# Substitutions in a nanobody modeled against a Flavobacterium DUF1810 protein

The target is a DUF1810 domain-containing protein from Flavobacterium, and the sequence used may cover just one domain. The site combined helical residues with neighboring loops, offering both hydrophobic side chains and lysines. All structures and binding effects here were computed, and none has been tested in an experiment.

Target sequence: MHSNIALEKYLQAQENTYLQALSEIKAGKKQSHWIWFIFPTIASRFAPTEYNIKYALQSKQEAIDYLNHPILGQRLIEVTTELFKSPTTNIQDIFPKPDIKKIKACMTLFYKIAPEIDMFQKVIIKYFLAEFDQTTMQLVDNL

Starting nanobody: EVQLVESGGGLVQAGGSLRLSCVASGITIDDLLLAWYRQPPGNERDWVATIYKDKTAYADSVKGRFTVSRDNAKNTLYLQMNSLEPEDTATYYCWDVTNDIWGQGTLVTVSS

Computed backbone of the complex, before any changes:
């Protein structure tokens, strides 16, 4: 499949880690290292460390392409849905603090891209009291 | 069985006010994250307001006009709606976000 070469890095990173990430979220606690490519964020949102640079979505269009990808988009919706289903309302029960900011940024990005997919907003409401990530809002083109 | 029941909807003139109530049964609301949503006729659901303990948040379209509150002793969530506009016409739902339980809704119609 030659859908988008820029997105291949996510497929490669997820090949052996997606099911583990999904299982950890279903169990209510992240225990391994997958935040960057399971919950991607817009470029420039976070400090320019190796993984933040490697797995950042470079534009609004790339985020749209990610969500419309038949594998990556479905996985994002699935893993977001399982995150929403967690019995806790305290995101710190699930993620360490640095990852919490990435969850907020990721959900904000994809809500702006596809507001008709209500699960992204539901996560923001549940875990962040409906407070969107303002820096992501400023980085994303007019939604 | 946990239930949320909205009331207080009705027909009101533009510029008017209404207070919606959402009475919970089978659960106490004290530690719940609670929200109001609305669905305008023929449109998708829109978030309106959220409350958790003393923290509140509002959609930009209602900020300054609507106030969400709760009375833990009455196990009731409220939405005070002031300066109503025809665009506020919708079915209003209360939502227990903590447990993902929705009420059946109450219709608000704002006439011009």

Numbering runs sequentially along each chain and does not follow an antibody scheme. In the starting model, the nanobody's CDR3 lay against target F84, T89, K122 and K126. CDR1 reached target K126 and L129, CDR2 also met L129, and framework Y37 and W47 covered target I125, with W47 extending to A130.

Each mutant was compared with the parent sequence, meaning the best design up to that point.

## 1. D100M

D100M in CDR3 was predicted to weaken binding severely. The aspartate had rested against target F84, and methionine might seem a more natural partner for an aromatic ring. The mutant gave no reliable binding pose, however, hinting that hydrophobicity was not what this position needed.

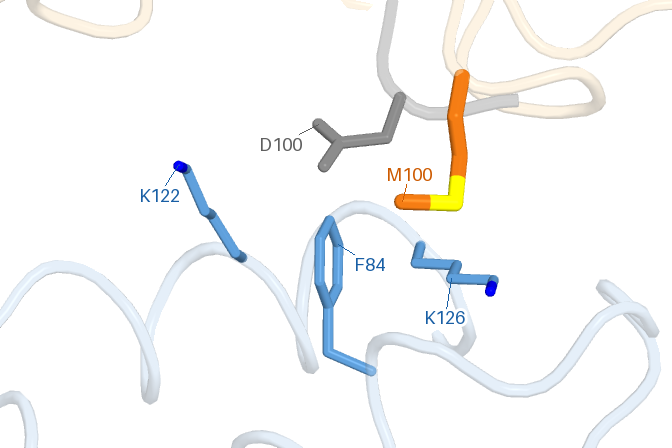
D100M near target F84, K122 and K126, with the old side chain in gray, the new one in orange and target residues in blue. Dashes in these pictures mark polar contacts in a single prediction; the description keeps to bonds found in a majority of the models.

## 2. Y52K

With Y52K in CDR2, predicted affinity was higher. Tyrosine had packed against target L129, whereas lysine formed a hydrogen bond to target T89. A flexible side chain tipped with an amine probably suited that polar loop residue. Y52K was carried into the parent sequence.

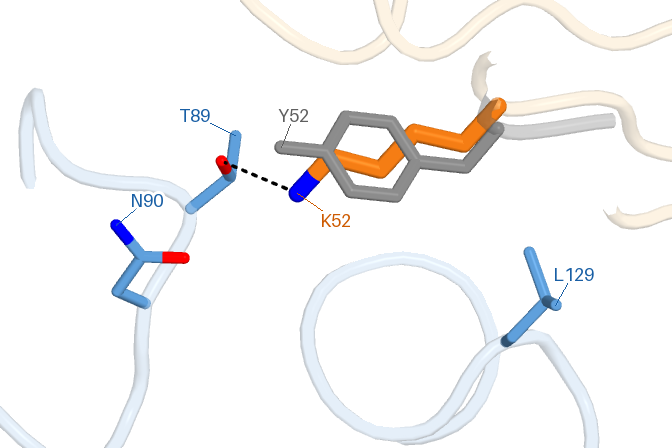
Y52K with target T89, N90 and L129.

## 3. W95M

The CDR3 substitution W95M came out far behind in the prediction. Tryptophan had lain against both F84 and K122 of the target, and methionine yielded no dependable pose. In this parent sequence, the broad ring may have been needed to hold CDR3 in place.

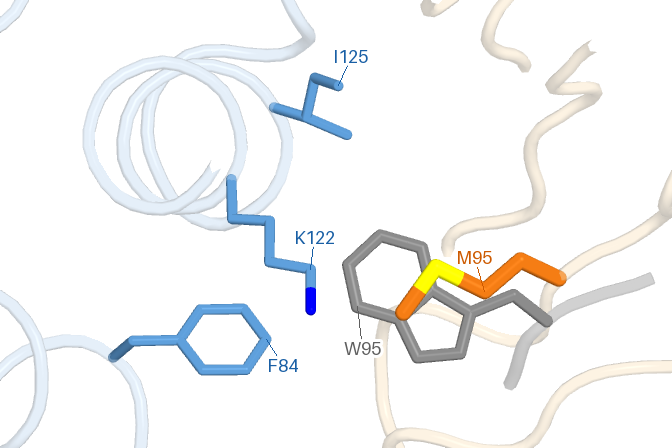
W95M beside target F84, K122 and I125.

## 4. K52W

K52W was predicted to bind worse. Tryptophan gave up the hydrogen bond to target T89 and settled against target L129, much as tyrosine had. Both aromatics thus trailed lysine, suggesting that the polar contact was worth more here than packing on the leucine.

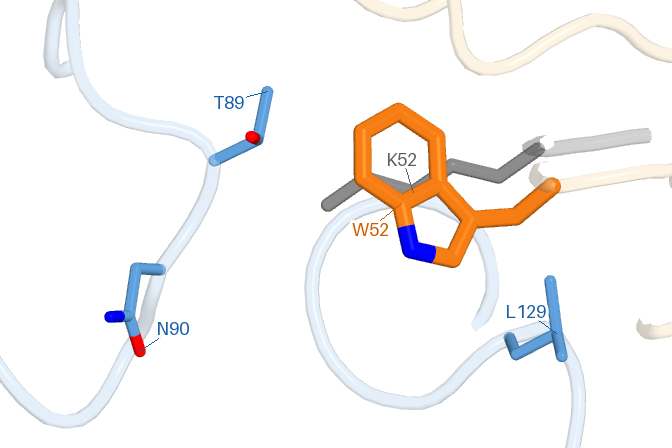
K52W shown with target T89, N90 and L129.

## 5. L33W

L33W in CDR1 was predicted to destabilize the complex greatly. Leucine had been in contact with target K126, but the mutant could not be placed on the target with confidence. The much larger ring may simply not have fitted.

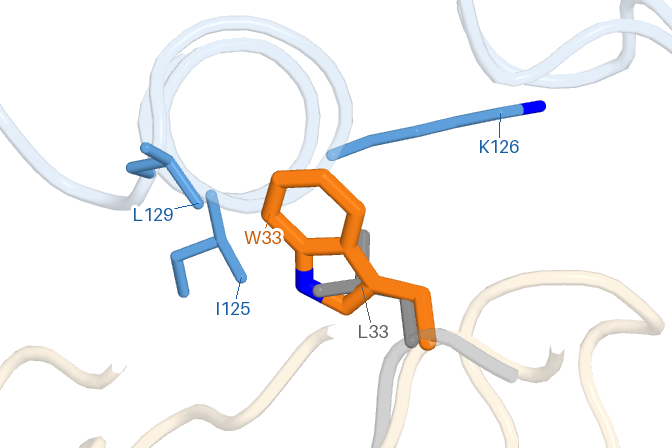
L33W near target I125, K126 and L129.

## 6. D100R

Predicted affinity was far lower with D100R. The aspartate's contact with target F84 gave way to an uncertain pose. Arginine reversed the charge near a lysine-rich stretch of the target, so repulsion may have added to the cost of losing aspartate.

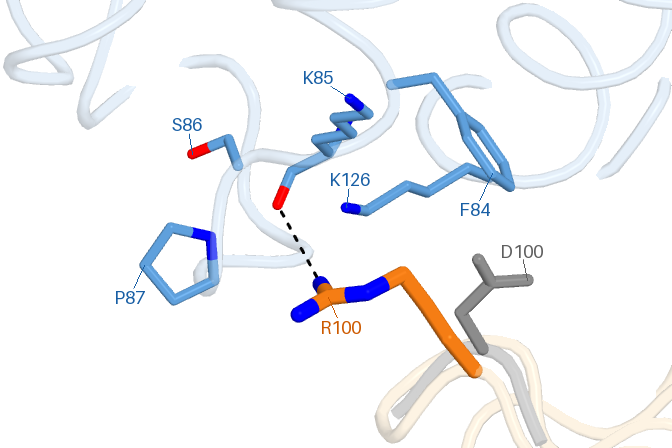
D100R with target F84, K85, S86, P87 and K126.

## 7. W95R

W95R was predicted to bind much worse. No credible pose emerged once the tryptophan spanning target F84 and K122 was gone. Arginine has a flat end group, but it is positively charged and was probably a poor stand-in next to a lysine.

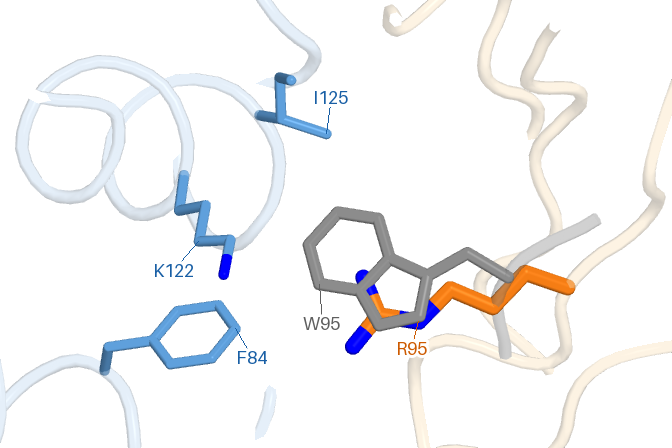
W95R beside target F84, K122 and I125.

## 8. W95E

W95E finished far behind the parent sequence in the prediction. Glutamate could in principle have paired with target K122, yet the pose was again unreliable. Neutral, positive and negative replacements had all fared badly in this background, pointing to the lost ring as the likely common cause.

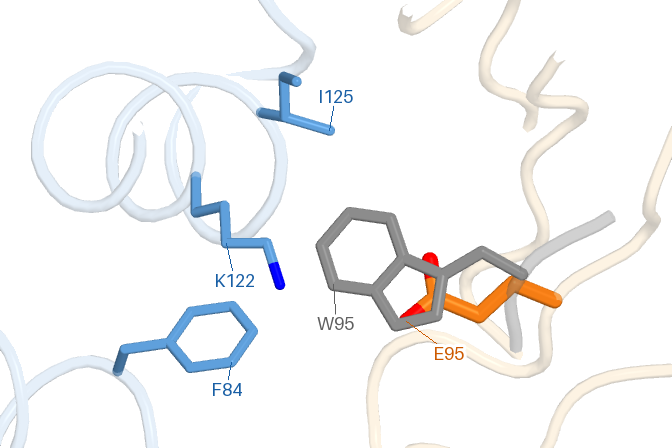
W95E and target F84, K122 and I125.

## 9. T98A

T98A in CDR3 left predicted binding essentially unchanged. Threonine had packed against target T89, while alanine only grazed it. That contact apparently contributed little, and the parent sequence kept T98.

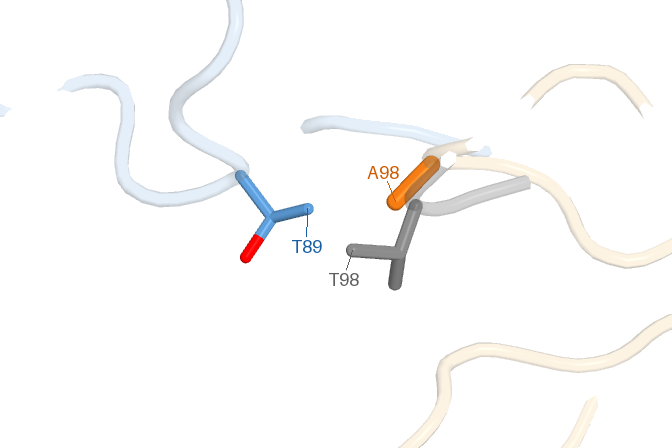
T98A next to target T89.

## 10. T56D

The CDR2 substitution T56D came out level in the prediction and was not kept. Both side chains made only glancing contact with target L129, so the added charge probably had little to act on.

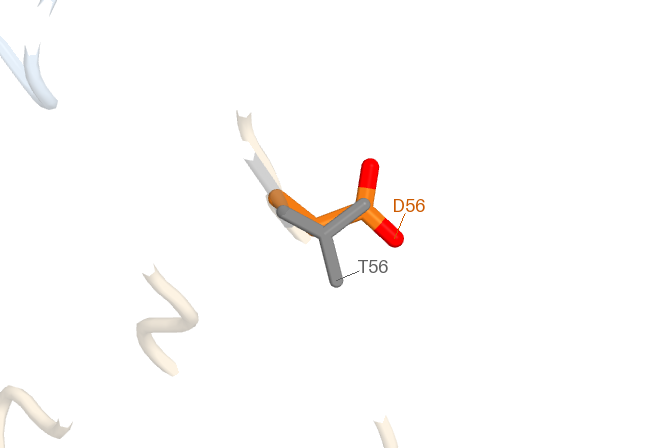
T56D, with no target residue close enough to be drawn.

## 11. D100T

D100T was predicted to weaken binding sharply. Where aspartate had met target F84, threonine produced no trustworthy pose. Because threonine is small and polar, excess bulk could hardly explain every loss at this position, leaving the carboxylate as the likelier requirement.

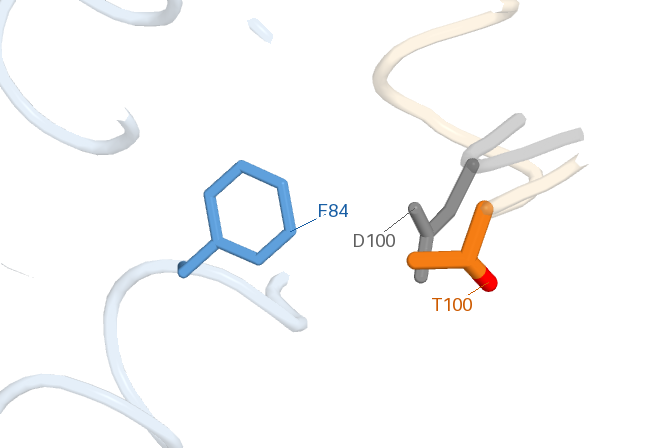
D100T next to target F84.

## 12. L33V

L33V was predicted to strengthen binding. Leucine had packed against target K126, and the shorter valine met target T89 instead. Nanobody K52 exchanged its earlier hydrogen bond to T89 for bonds to the T89 backbone and to target N90, while nanobody D100 gained a salt bridge with target K122.

Trimming the side chain may have let the nanobody seat more favorably, which would also fit the result with tryptophan. L33V joined Y52K in the parent sequence.

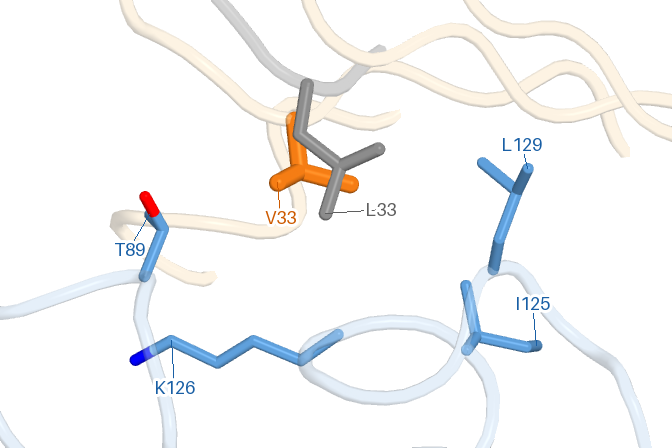
L33V with target T89, I125, K126 and L129.

## 13. W95M

Made on the parent sequence carrying V33, W95M had no clear effect on predicted affinity. Tryptophan had covered target F84, K122 and I125, whereas methionine only brushed K122, and nanobody Y37 lost its contact with I125.

These thinner contacts do not explain the tolerance. The same substitution had been very costly with L33, so V33 may have made the pose less dependent on the ring. W95 was retained.

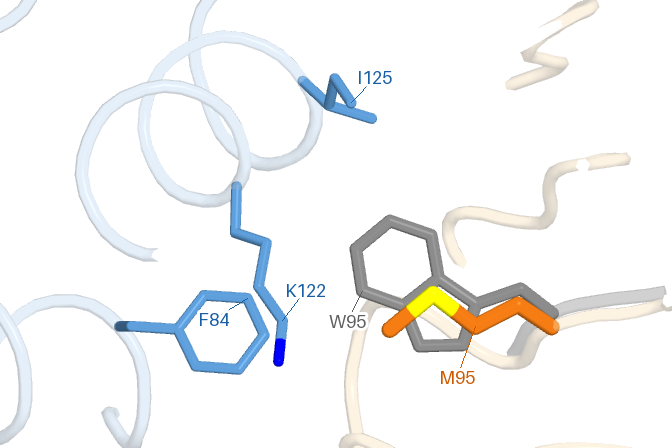
W95M alongside target F84, K122 and I125.

## 14. A57S

A57S in CDR2 was predicted to bind about as well as the parent sequence. Serine preserved alanine's packing against target L129 and added a hydrogen bond to that residue's backbone. The extra bond brought no evident gain, and serine was not adopted.

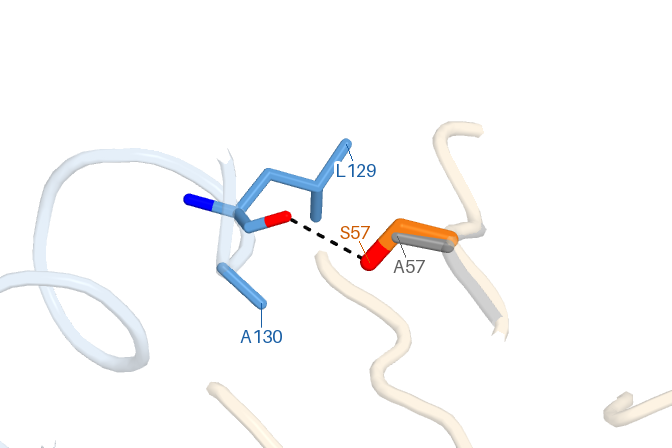
A57S near target L129 and A130.

## 15. K55D

Predicted binding held steady with K55D in CDR2. Lysine and aspartate both rested against target L129, an uncharged partner, which may be why reversing the charge mattered so little. K55 stayed.

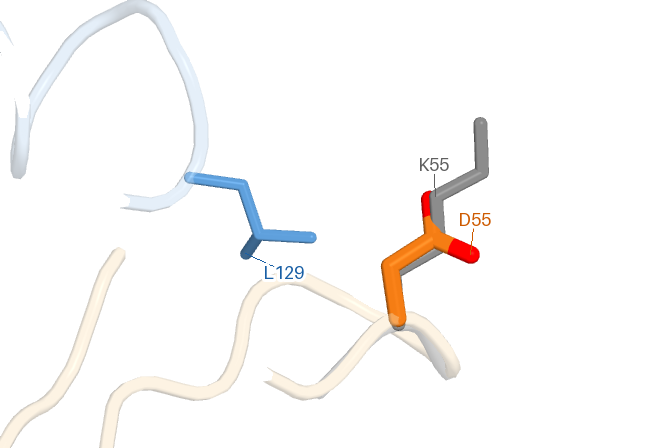
K55D beside target L129.

## 16. T50M

T50M in CDR2 neither stabilized nor destabilized the modeled complex appreciably. Threonine had touched target I125, and methionine reached both I125 and L129. Nanobody K52 also gained contact with L129, but A57 lost its own, and the salt bridge from D100 to target K122 disappeared. Gains and losses may have canceled, and the substitution was left out.

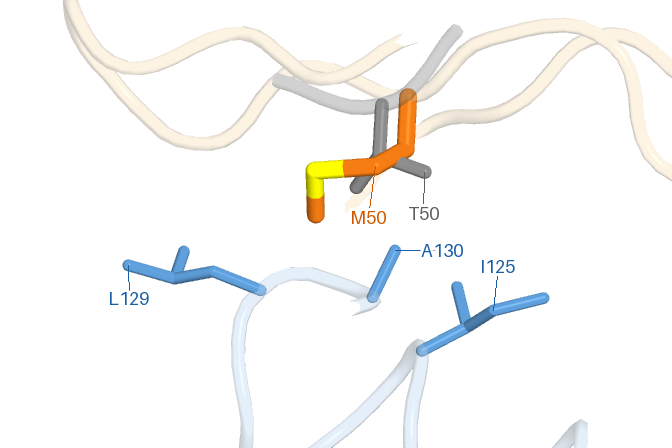
T50M with target I125, L129 and A130.

## 17. A57N

A57N came out ahead in the prediction. Asparagine packed against target L129, as alanine had, and hydrogen-bonded to its backbone. Serine had made the same contacts without a gain, so the bond alone does not explain the result. The longer amide may have offered better geometry. A57N entered the parent sequence.

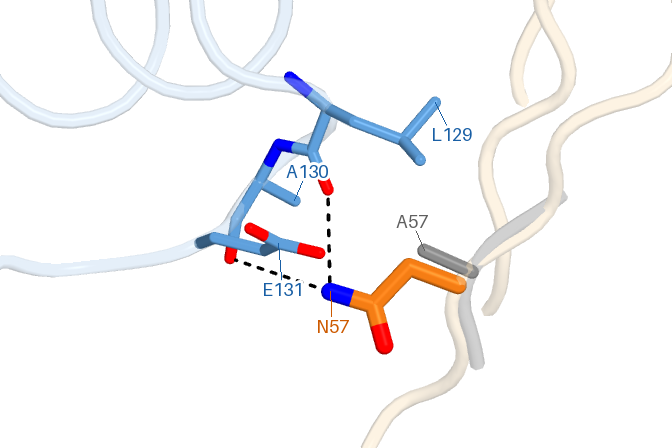
A57N near target L129, A130 and E131.

## 18. D100Y

D100Y was predicted to bind far worse. Aspartate had contacted only target F84, while tyrosine packed against F84 and K85 and hydrogen-bonded to the backbone of both. Nanobody W95, meanwhile, lost contact with target I125.

The added contacts evidently did not compensate. Like the other replacements here, tyrosine removed a negative charge near target lysines, a plausible shared cause.

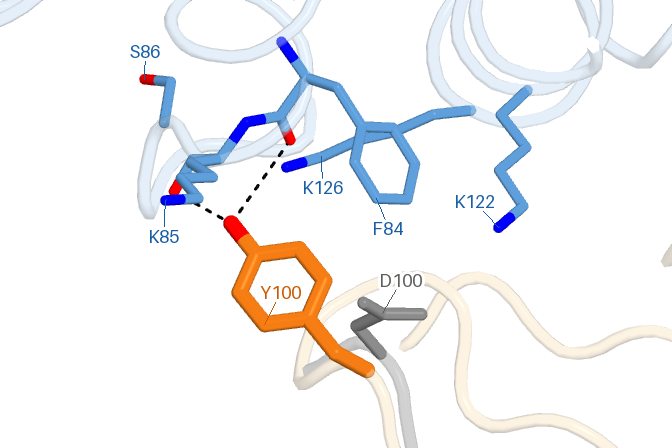
D100Y with target F84, K85, S86, K122 and K126.

## What the predictions favor against this target

The best design carried L33V/Y52K/A57N. It was predicted to bind far better than the starting nanobody, and its interface was modeled with confidence.

Final sequence: EVQLVESGGGLVQAGGSLRLSCVASGITIDDLVLAWYRQPPGNERDWVATIKKDKTNYADSVKGRFTVSRDNAKNTLYLQMNSLEPEDTATYYCWDVTNDIWGQGTLVTVSS

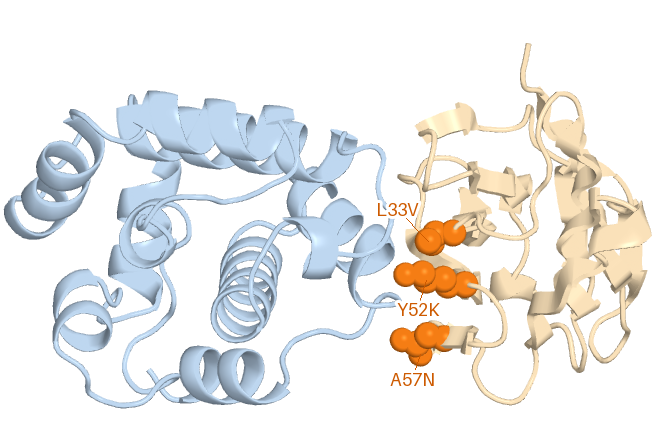
The whole final complex, with the target in pale blue, the nanobody in pale orange and the side chains that differ from the start as orange spheres.

The predictions favor a compact hydrophobic residue at nanobody position 33, where valine met target T89, and lysine at 52, hydrogen-bonded to the T89 backbone and N90. At 57 they favor asparagine, which engaged both the side chain and the backbone of target L129.

In CDR3, aspartate at 100 looks the hardest to replace, since every alternative brought a large predicted loss. Its charge is the likely reason, although the salt bridge to target K122 was not a constant feature and did not appear in the final model. Tryptophan at 95, across target F84, K122 and I125, is the safest choice, even though methionine was tolerated with V33 present. Nanobody Y37, W47 and V97 completed the packing around target I125, K126 and A130 but were never varied.

Positions 50, 55, 56 and 98 each accepted the one substitution tried, without predicted benefit. The models argue against a bulky ring at 33, aromatics at 52, charged replacements at 95 (tried only with L33), and giving up the aspartate at 100, even for a side chain that makes more contacts.